Interviewer: The target is a DksA/TraR C4-type zinc finger domain-containing protein from Candidatus Yanofskybacteria: MDKEELKKLLENLNNRVKEIDNELASIATENPLVRGDFNVRVEDVGQSQEDAAQEAGELDRQQALVNTLETERKDVITTINKIKSGEYGRCEKCSTDINPARLRAMPAALFCIGCAKKTRF

The starting design is a 63-residue minibinder: PSRRERALDMIDEVHNLVNEGKNEKARKLVEKATRFVRRLPDEFDRRMLLRELAGIQDIIEEQ

Folding the sequences together gives this model.
Amino acid sequence: MDKEELKKLLENLNNRVKEIDNELASIATENPLVRGDFNVRVEDVGQSQEDAAQEAGELDRQQALVNTLETERKDVITTINKIKSGEYGRCEKCSTDINPARLRAMPAALFCIGCAKKTRF
Amino acid sequence: PSRRERALDMIDEVHNLVNEGKNEKARKLVEKATRFVRRLPDEFDRRMLLRELAGIQDIIEEQ
Repeated sequence: MDKEELKKLLENLNNRVKEIDNELASIATENPLVRGDFNVRVEDVGQSQEDAAQEAGELDRQQALVNTLETERKDVITTINKIKSGEYGRCEKCSTDINPARLRAMPAALFCIGCAKKTRF
Repeated sequence: PSRRERALDMIDEVHNLVNEGKNEKARKLVEKATRFVRRLPDEFDRRMLLRELAGIQDIIEEQ
């Protein structure tokens, strides 16, 4: 990957972090004691049992989205650091080169497909 | 193999088909993989694999 491609990749990854931070800010509050740890804001809803059950279901769904965004954010930041250190494109588990086609489709991929099957995506 | 493993196998084959210039076959497999990934139970797996499939679709359309 040449110098101009890496520069554009860094710009795109930094923009992705900003997008994720904006999404998180709209639905969650960062834990002041743990950076990057977010919790869903509790909204005031009606007092009926039906309203409380609906609120609990939506909070569960929103928390799953927050957890997903936190994981992606960490992966993007890891990828940015790997670009800066010259390690971009190496699998975090087995150190082999990640398929370039996979990296074009998903630039923040940390694992080759073989390792992704055995661990998390 | 797990459902997650099967999804990743399909994605690996899509990458191979695109690299071989077999874009119509790749497009069909992307559609199949997308339907399969939407049924995965894990939110992170669904979100990230759908993003990879969308990226592949963009690559096919550039060619």

Where do they meet?

Designer: Binder helix 1 lies against target Ala101, Arg102, Ile113 and Lys117. Helix 3 runs from target Thr68 and Glu72 to Arg104 and Ala105, and both helices touch target Phe121. Every structure and binding verdict here is computed rather than measured.

Interviewer: The first mutant puts asparagine in place of the binder's Asp45, which grazes target Phe121, and aspartate in place of Arg51, which pairs with target Glu72 near Arg16. Is it worth pursuing for binding?

Designer: No, it is predicted to bind worse than the start, which remains the incumbent, our best so far. Asn45 only brushes target Arg120, and Asp51 target Thr68. Losing the salt bridge probably outweighs any relief from repulsion by target Arg16.

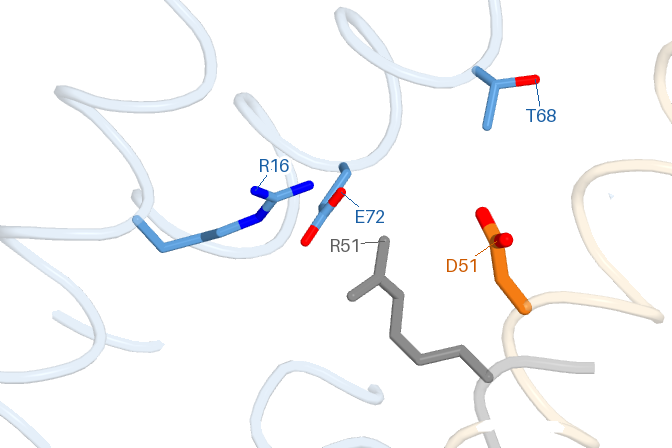
Aspartate in place of Arg51, with the old side chain gray, the new one orange, and target Arg16, Thr68 and Glu72 blue. Dashes in these pictures mark polar contacts in a single prediction; only those that persist from model to model count as bonds in the text.

Interviewer: Take glutamine in place of Phe44 and isoleucine in place of Arg47. Both originals touch target Thr68, and the ring also meets target Thr71 and Phe121. Does this bind more tightly?

Designer: No, about as tightly, by prediction. Gln44 meets target Asn67, while Ile47 rests on target Ala64 and Thr68. Removing a positive charge near target Arg16 may offset losing the ring.

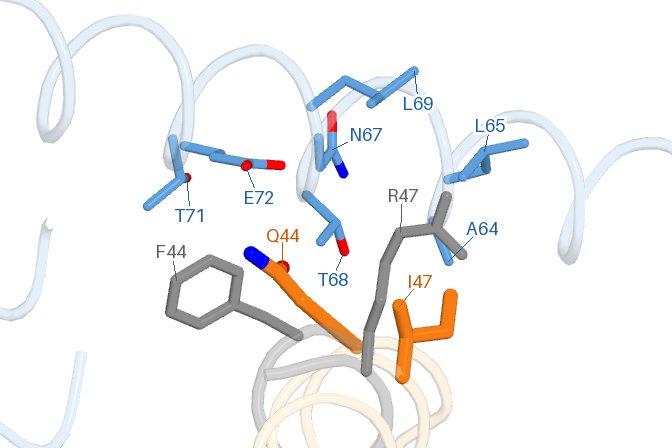
Glutamine and isoleucine in place of Phe44 and Arg47, with target Ala64, Asn67 and Thr68.

Interviewer: Now valine in place of Arg4, alanine in place of Lys25 and leucine in place of Ile59. Arg4 hydrogen-bonds to the target backbone at Ala116, Lys117 and Thr119, Lys25 has no steady partner, and Ile59 touches target Arg104 and Ala105. Is this predicted to be the better binder?

Designer: No, comparable. Val4 lies against target Arg120 and Phe121, perhaps compensating for the hydrogen bonds. Leu59 keeps the same partners, and Ala25 stays out of contact.

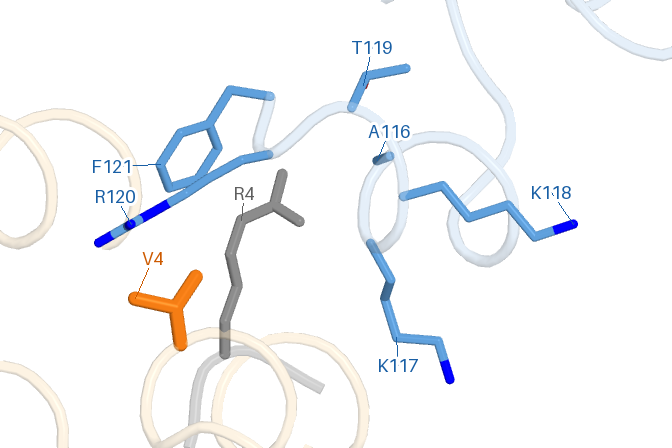
Valine in place of Arg4, with target Ala116 through Phe121.

Interviewer: Consider leucine in place of Phe44, by target Thr68, and isoleucine in place of Glu52, which pairs with target Arg102 and touches Met106. Weaker or stronger?

Designer: Much weaker, most likely, with no reliable placement on the target. Losing both the ring and the salt bridge may be responsible.

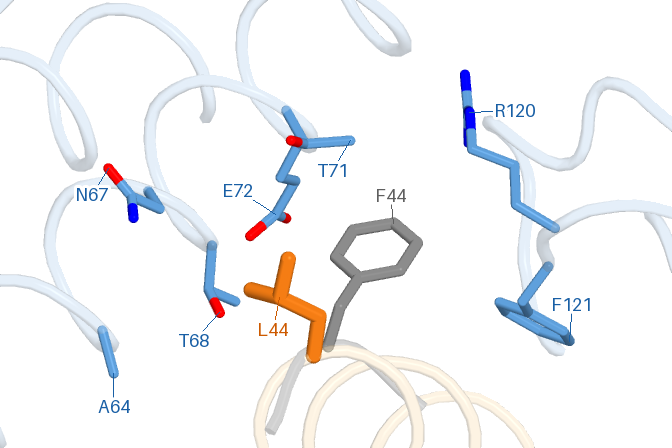
Leucine in place of Phe44, laid onto the incumbent's pose, with target Thr68, Thr71 and Phe121.

Interviewer: What about asparagine in place of Glu43, isoleucine in place of Met48 and tyrosine in place of Leu49? Glu43 skims the target around Ala64, the others touch target Phe121, and Met48 also meets target Glu72. Is it worth pursuing?

Designer: No, predicted binding is far worse, and no dependable complex emerges. A branched residue and a bulky ring may fit poorly around target Phe121.

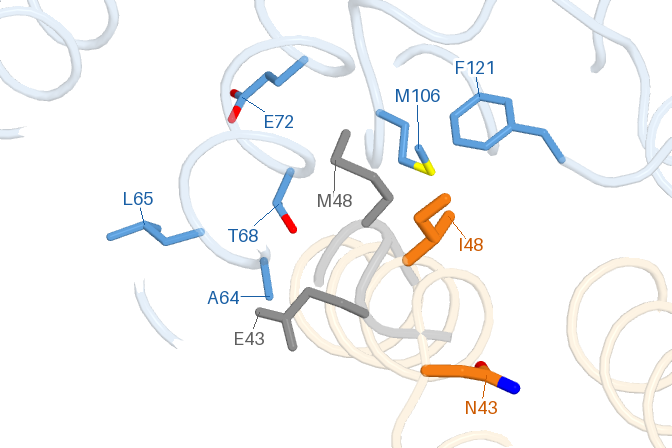
Isoleucine and asparagine in place of Met48 and Glu43, with target Ala64, Glu72 and Phe121.

Interviewer: Next is leucine in place of Glu5, which touches target Lys117, and proline in place of Leu8, which touches target Ala116, Lys117 and Phe121. Does it bind more tightly?

Designer: No, far less tightly in the prediction, which cannot settle on a pose. Proline lacks a backbone hydrogen-bond donor and probably disrupts helix 1.

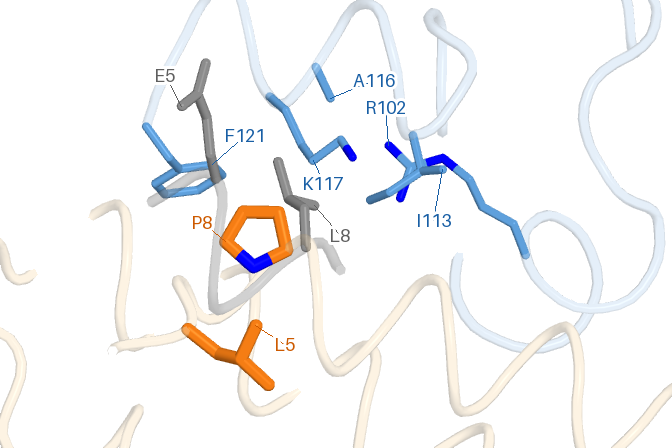
Proline and leucine in place of Leu8 and Glu5, with target Ala116, Lys117 and Phe121.

Interviewer: Suppose we have tyrosine in place of Phe44, by target Thr68, with tryptophan in place of Arg51 and lysine in place of Glu52, the partners of target Glu72 and Arg102. Is this the better binder?

Designer: No, predicted far worse, with no trustworthy pose. Neither salt bridge can survive, and Lys52 may repel target Arg102.

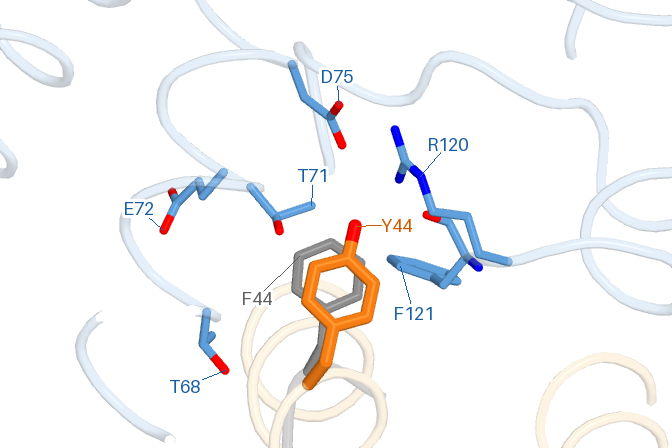
Tyrosine in place of Phe44, laid onto the incumbent's pose, with target Thr68, Thr71 and Phe121.

Interviewer: Try methionine in place of Leu8, by target Lys117 and Phe121, and isoleucine in place of Arg47, by target Thr68 and Arg16. Weaker or stronger?

Designer: Stronger, most likely, so this becomes the incumbent. Met8 touches target Ile113, Ala116 and Lys117, and Ile47 covers target Ala64 and Thr68. Trading charge repulsion for nonpolar contact plausibly helps, though neither mutation is isolated.

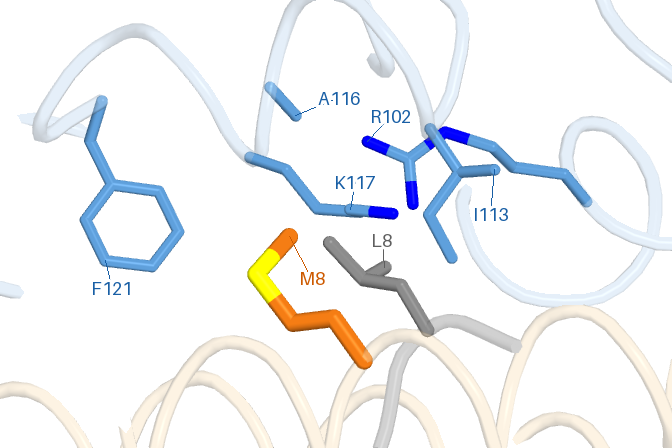
Methionine in place of Leu8, with target Ile113, Ala116 and Lys117.

Interviewer: Then comes leucine back in place of Met8, which lies on target Ile113, Ala116 and Lys117, and alanine in place of Gly55, which hardly reaches target Ala105. Is it worth pursuing?

Designer: Yes, it is predicted to bind better, and both mutations carry forward. Leu8 touches target Ile113, Lys117 and Phe121. Ala55 settles against target Ala105, where its methyl may fill a gap while steadying the helix.

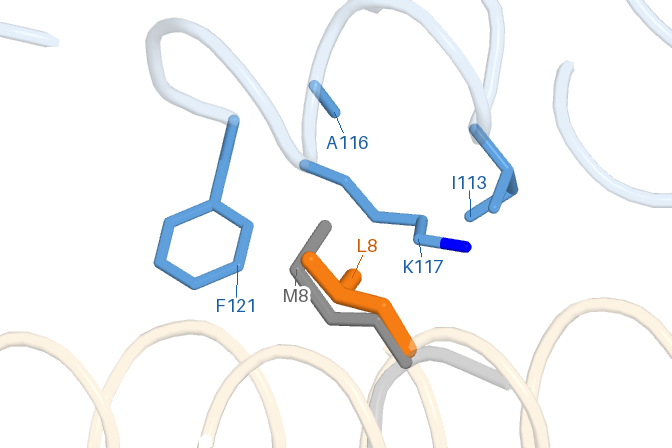
Leucine in place of Met8, with target Ile113, Lys117 and Phe121.

Interviewer: Now glutamine in place of Arg4, valine in place of Leu49 and lysine in place of Arg51. The originals engage the target's backbone, Phe121 and Glu72, respectively. Does this bind more tightly?

Designer: No, it is expected to bind far less tightly. Val49 and Lys51 keep those partners, but Gln4 loses the backbone hydrogen bonds and binder Phe44 leaves target Phe121. Since the Val4 mutant is tolerated, those hydrogen bonds alone seem an incomplete explanation.

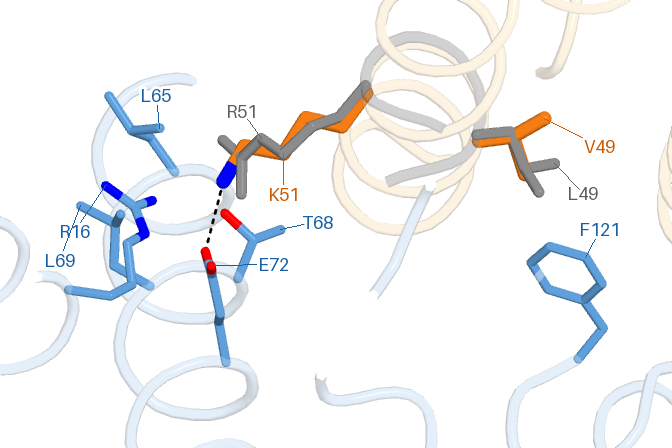
Lysine and valine in place of Arg51 and Leu49, with target Arg16, Glu72 and Phe121.

Interviewer: Consider tyrosine in place of His15, methionine in place of Asn19 and alanine in place of Val30. His15 touches target Ala101, Arg102 and Ile113, Asn19 hydrogen-bonds to target Asn99, and Val30 has no lasting contact. Is this the better binder?

Designer: Yes, predicted better, making it the incumbent. Tyr15 adds target Ala105 to histidine's partners, Met19 covers target Pro100 and Ala101, and binder Glu62 gains a salt bridge to target Arg104. Broader nonpolar coverage is a likely reason, while Ala30 remains off the interface.

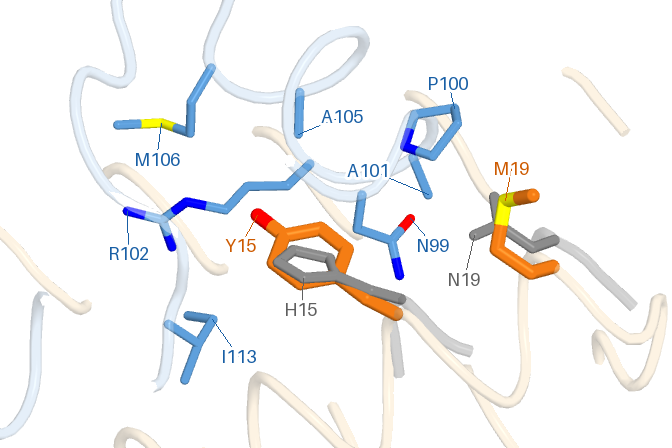
Tyrosine and methionine in place of His15 and Asn19, with target Pro100, Ala101, Arg102 and Ala105.

Interviewer: How about tyrosine in place of Leu8, now on target Ile113 and Lys117, and valine in place of Ala55, on target Ala105? Weaker or stronger?

Designer: Probably neither; they are modelled as roughly equal, so the incumbent stays. Tyr8 adds target Ala116 and Val55 keeps its partner, but losses elsewhere, including binder Gln63's hydrogen bond to target Arg104, may cancel any gain.

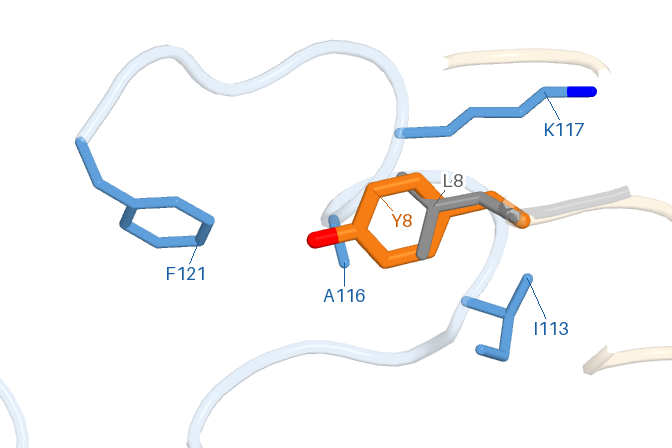
Tyrosine in place of Leu8, with target Ile113, Ala116 and Lys117.

Interviewer: Take glutamine in place of Glu43, serine in place of Phe44 and tryptophan in place of Glu52. Glu43 touches target Arg61 and Ala64, Phe44 spans target Asn67, Thr68, Thr71 and Phe121, and Glu52 pairs with target Arg102. Is it worth pursuing?

Designer: No, predicted binding is worse. Gln43 hydrogen-bonds to the backbone of target Asp60, and Trp52 contacts target Arg102, Met106 and Ile113, but Ser44 scarcely reaches the surface. The new contacts apparently cannot replace the ring and salt bridge.

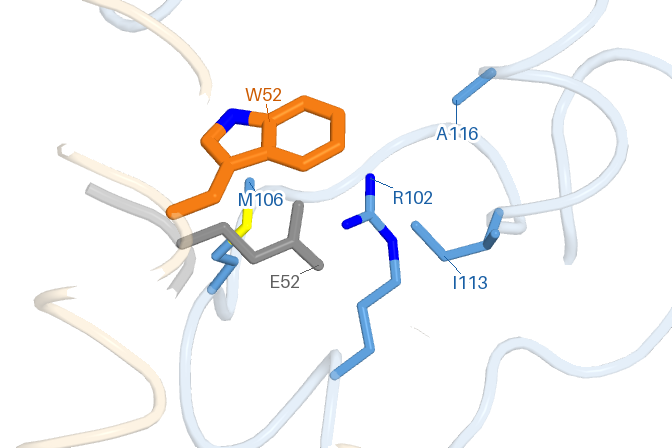
Tryptophan in place of Glu52, with target Arg102, Met106 and Ile113.

Interviewer: Next is threonine in place of Ile47, on target Ala64, Leu65 and Thr68, and leucine in place of Ala55, on target Ala105. Does it bind more tightly?

Designer: No, far less tightly, by prediction. Thr47 retains only target Thr68, suggesting that this patch needs a larger nonpolar residue. Leu55 still meets target Ala105 but may crowd it.

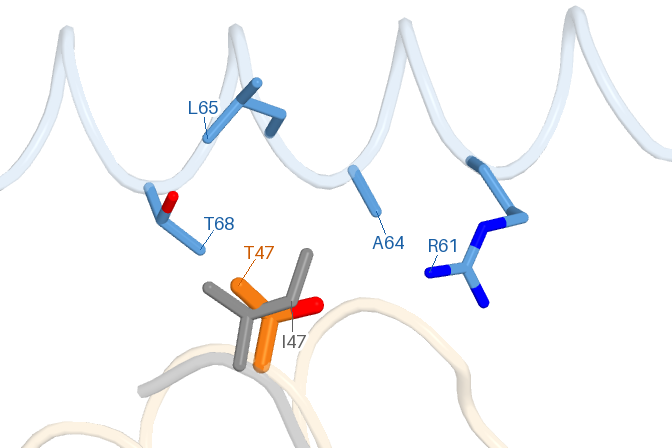
Threonine in place of Ile47, with target Ala64, Leu65 and Thr68.

Interviewer: Now glutamate in place of Tyr15, tryptophan in place of Glu52 and leucine in place of Gln63. The first two originals share target Arg102, and Gln63 hydrogen-bonds to target Arg104. Is this the better binder?

Designer: No, predicted worse. Glu15 pairs with target Arg102 but gives up target Ala105 and Ile113. Trp52 trades a salt bridge for contact extending to target Phe121, and Leu63 loses the hydrogen bond. The new charge pairing seemingly cannot cover these losses.

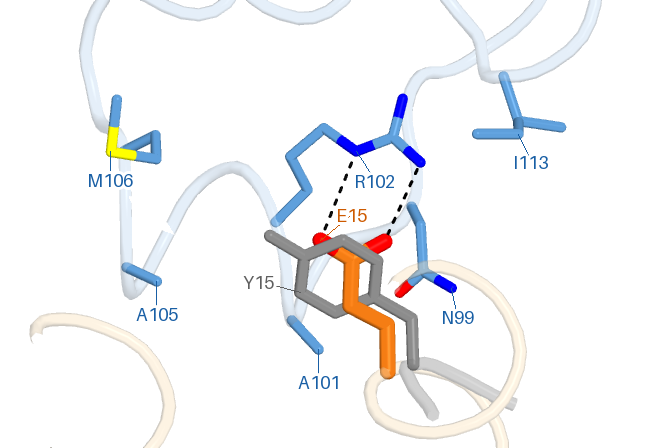
Glutamate in place of Tyr15, with target Ala101, Arg102, Ala105 and Ile113.

Interviewer: Try tryptophan in place of Tyr15, on target Ala101, Arg102, Ala105 and Ile113, and isoleucine in place of Leu49, now just grazing target Phe121. Weaker or stronger?

Designer: Much weaker, most likely. Trp15 keeps tyrosine's partners, Ile49 has no steady contact, and binder Arg4, Glu5 and Leu8 each lose some packing. The larger ring may shift helix 1, but the contacts don't fully explain so large a drop.

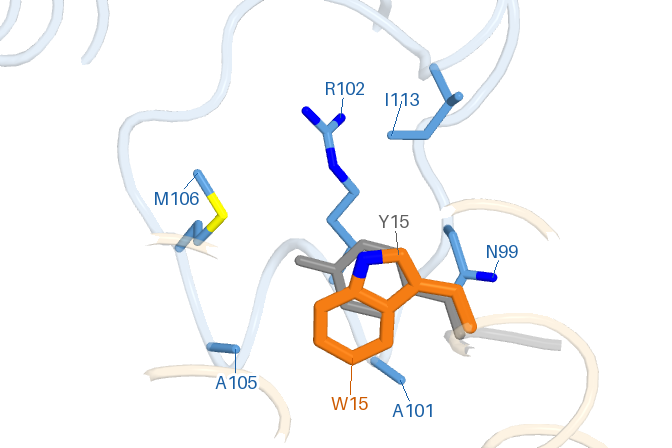
Tryptophan in place of Tyr15, with target Ala101, Arg102, Ala105 and Ile113.

Interviewer: What about glutamine in place of each of Leu8, Phe44 and Ile59, whose respective partners include target Ile113, Phe121 and Ala101? Is it worth pursuing?

Designer: No, it is expected to bind worse. Those contacts disappear, although Gln59 hydrogen-bonds to the backbone of target Arg104. Accumulated loss of nonpolar packing is the likely cause, as Gln44 also appears in a mutant that holds level.

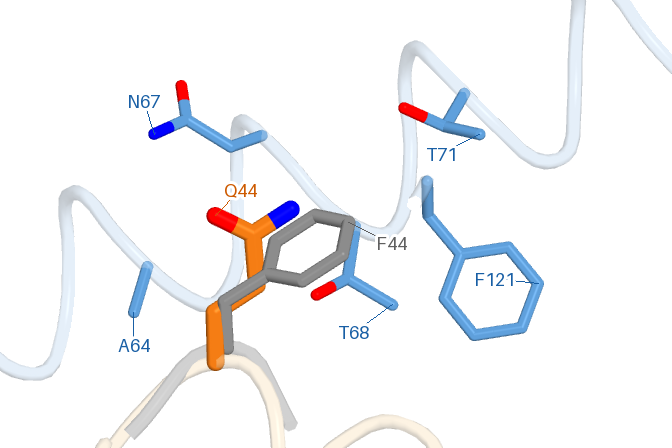
Glutamine in place of Phe44, with target Asn67, Thr68, Thr71 and Phe121.

Interviewer: Consider glutamate in place of Asp9, which pairs with target Lys117, and serine in place of Tyr15, on the patch around target Arg102. Does this bind more tightly?

Designer: No, less tightly in the prediction. Glu9 preserves the salt bridge, whereas Ser15 only skims target Asn99, Ala101 and Arg102, which points to the missing ring.

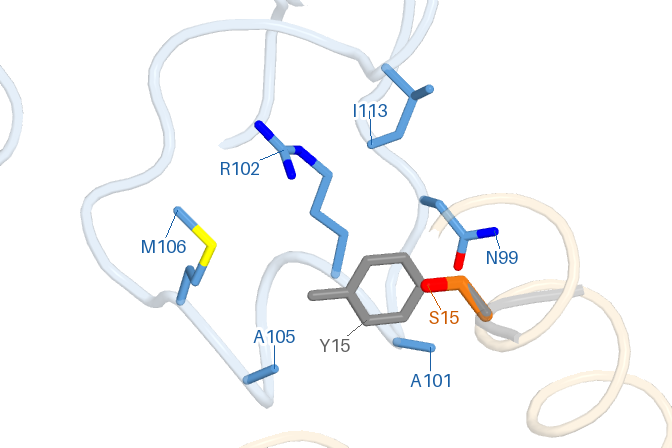
Serine in place of Tyr15, with target Asn99, Ala101 and Arg102.

Interviewer: Which design is best overall?

Designer: The incumbent, with Tyr15, Met19, Ala30, Ile47 and Ala55 as its changes from the start. Its interface is confidently modelled, and its predicted binding is far better than the starting design's: PSRRERALDMIDEVYNLVMEGKNEKARKLAEKATRFVRRLPDEFDRIMLLRELAAIQDIIEEQ

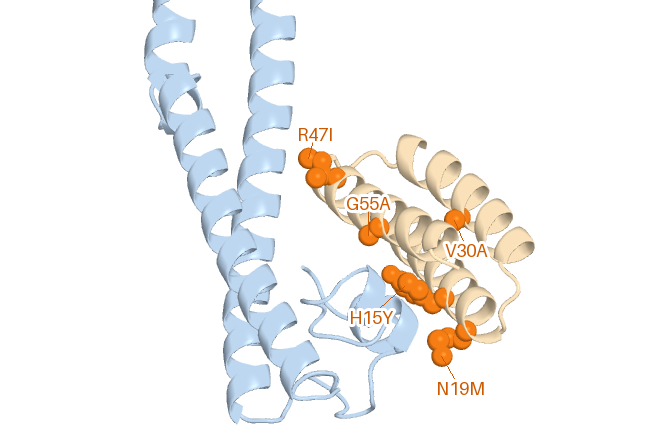
The final complex, with the target pale blue, the binder pale orange and side chains that differ from the start as orange spheres.

Interviewer: What does this target want from a binder?

Designer: The mutations come in groups, so individual preferences are inferred. On helix 1, the predictions favor Tyr15 and Met19 around target Ala101, and a hydrophobic residue at position 8 against target Ile113. On helix 3, they favor Phe44 and Ile47 around target Thr68, Met48 by target Phe121, and a small residue at 55 and an aliphatic one at 59 against target Ala105. Around that packing, they favor keeping binder Asp9, Arg51 and Glu52 paired with target Lys117, Glu72 and Arg102, respectively.

They disfavor mutants with proline in helix 1, reversed charges at 51 or 52, threonine at 47 together with leucine at 55, replacements for Leu49, or serine, glutamate or tryptophan at 15.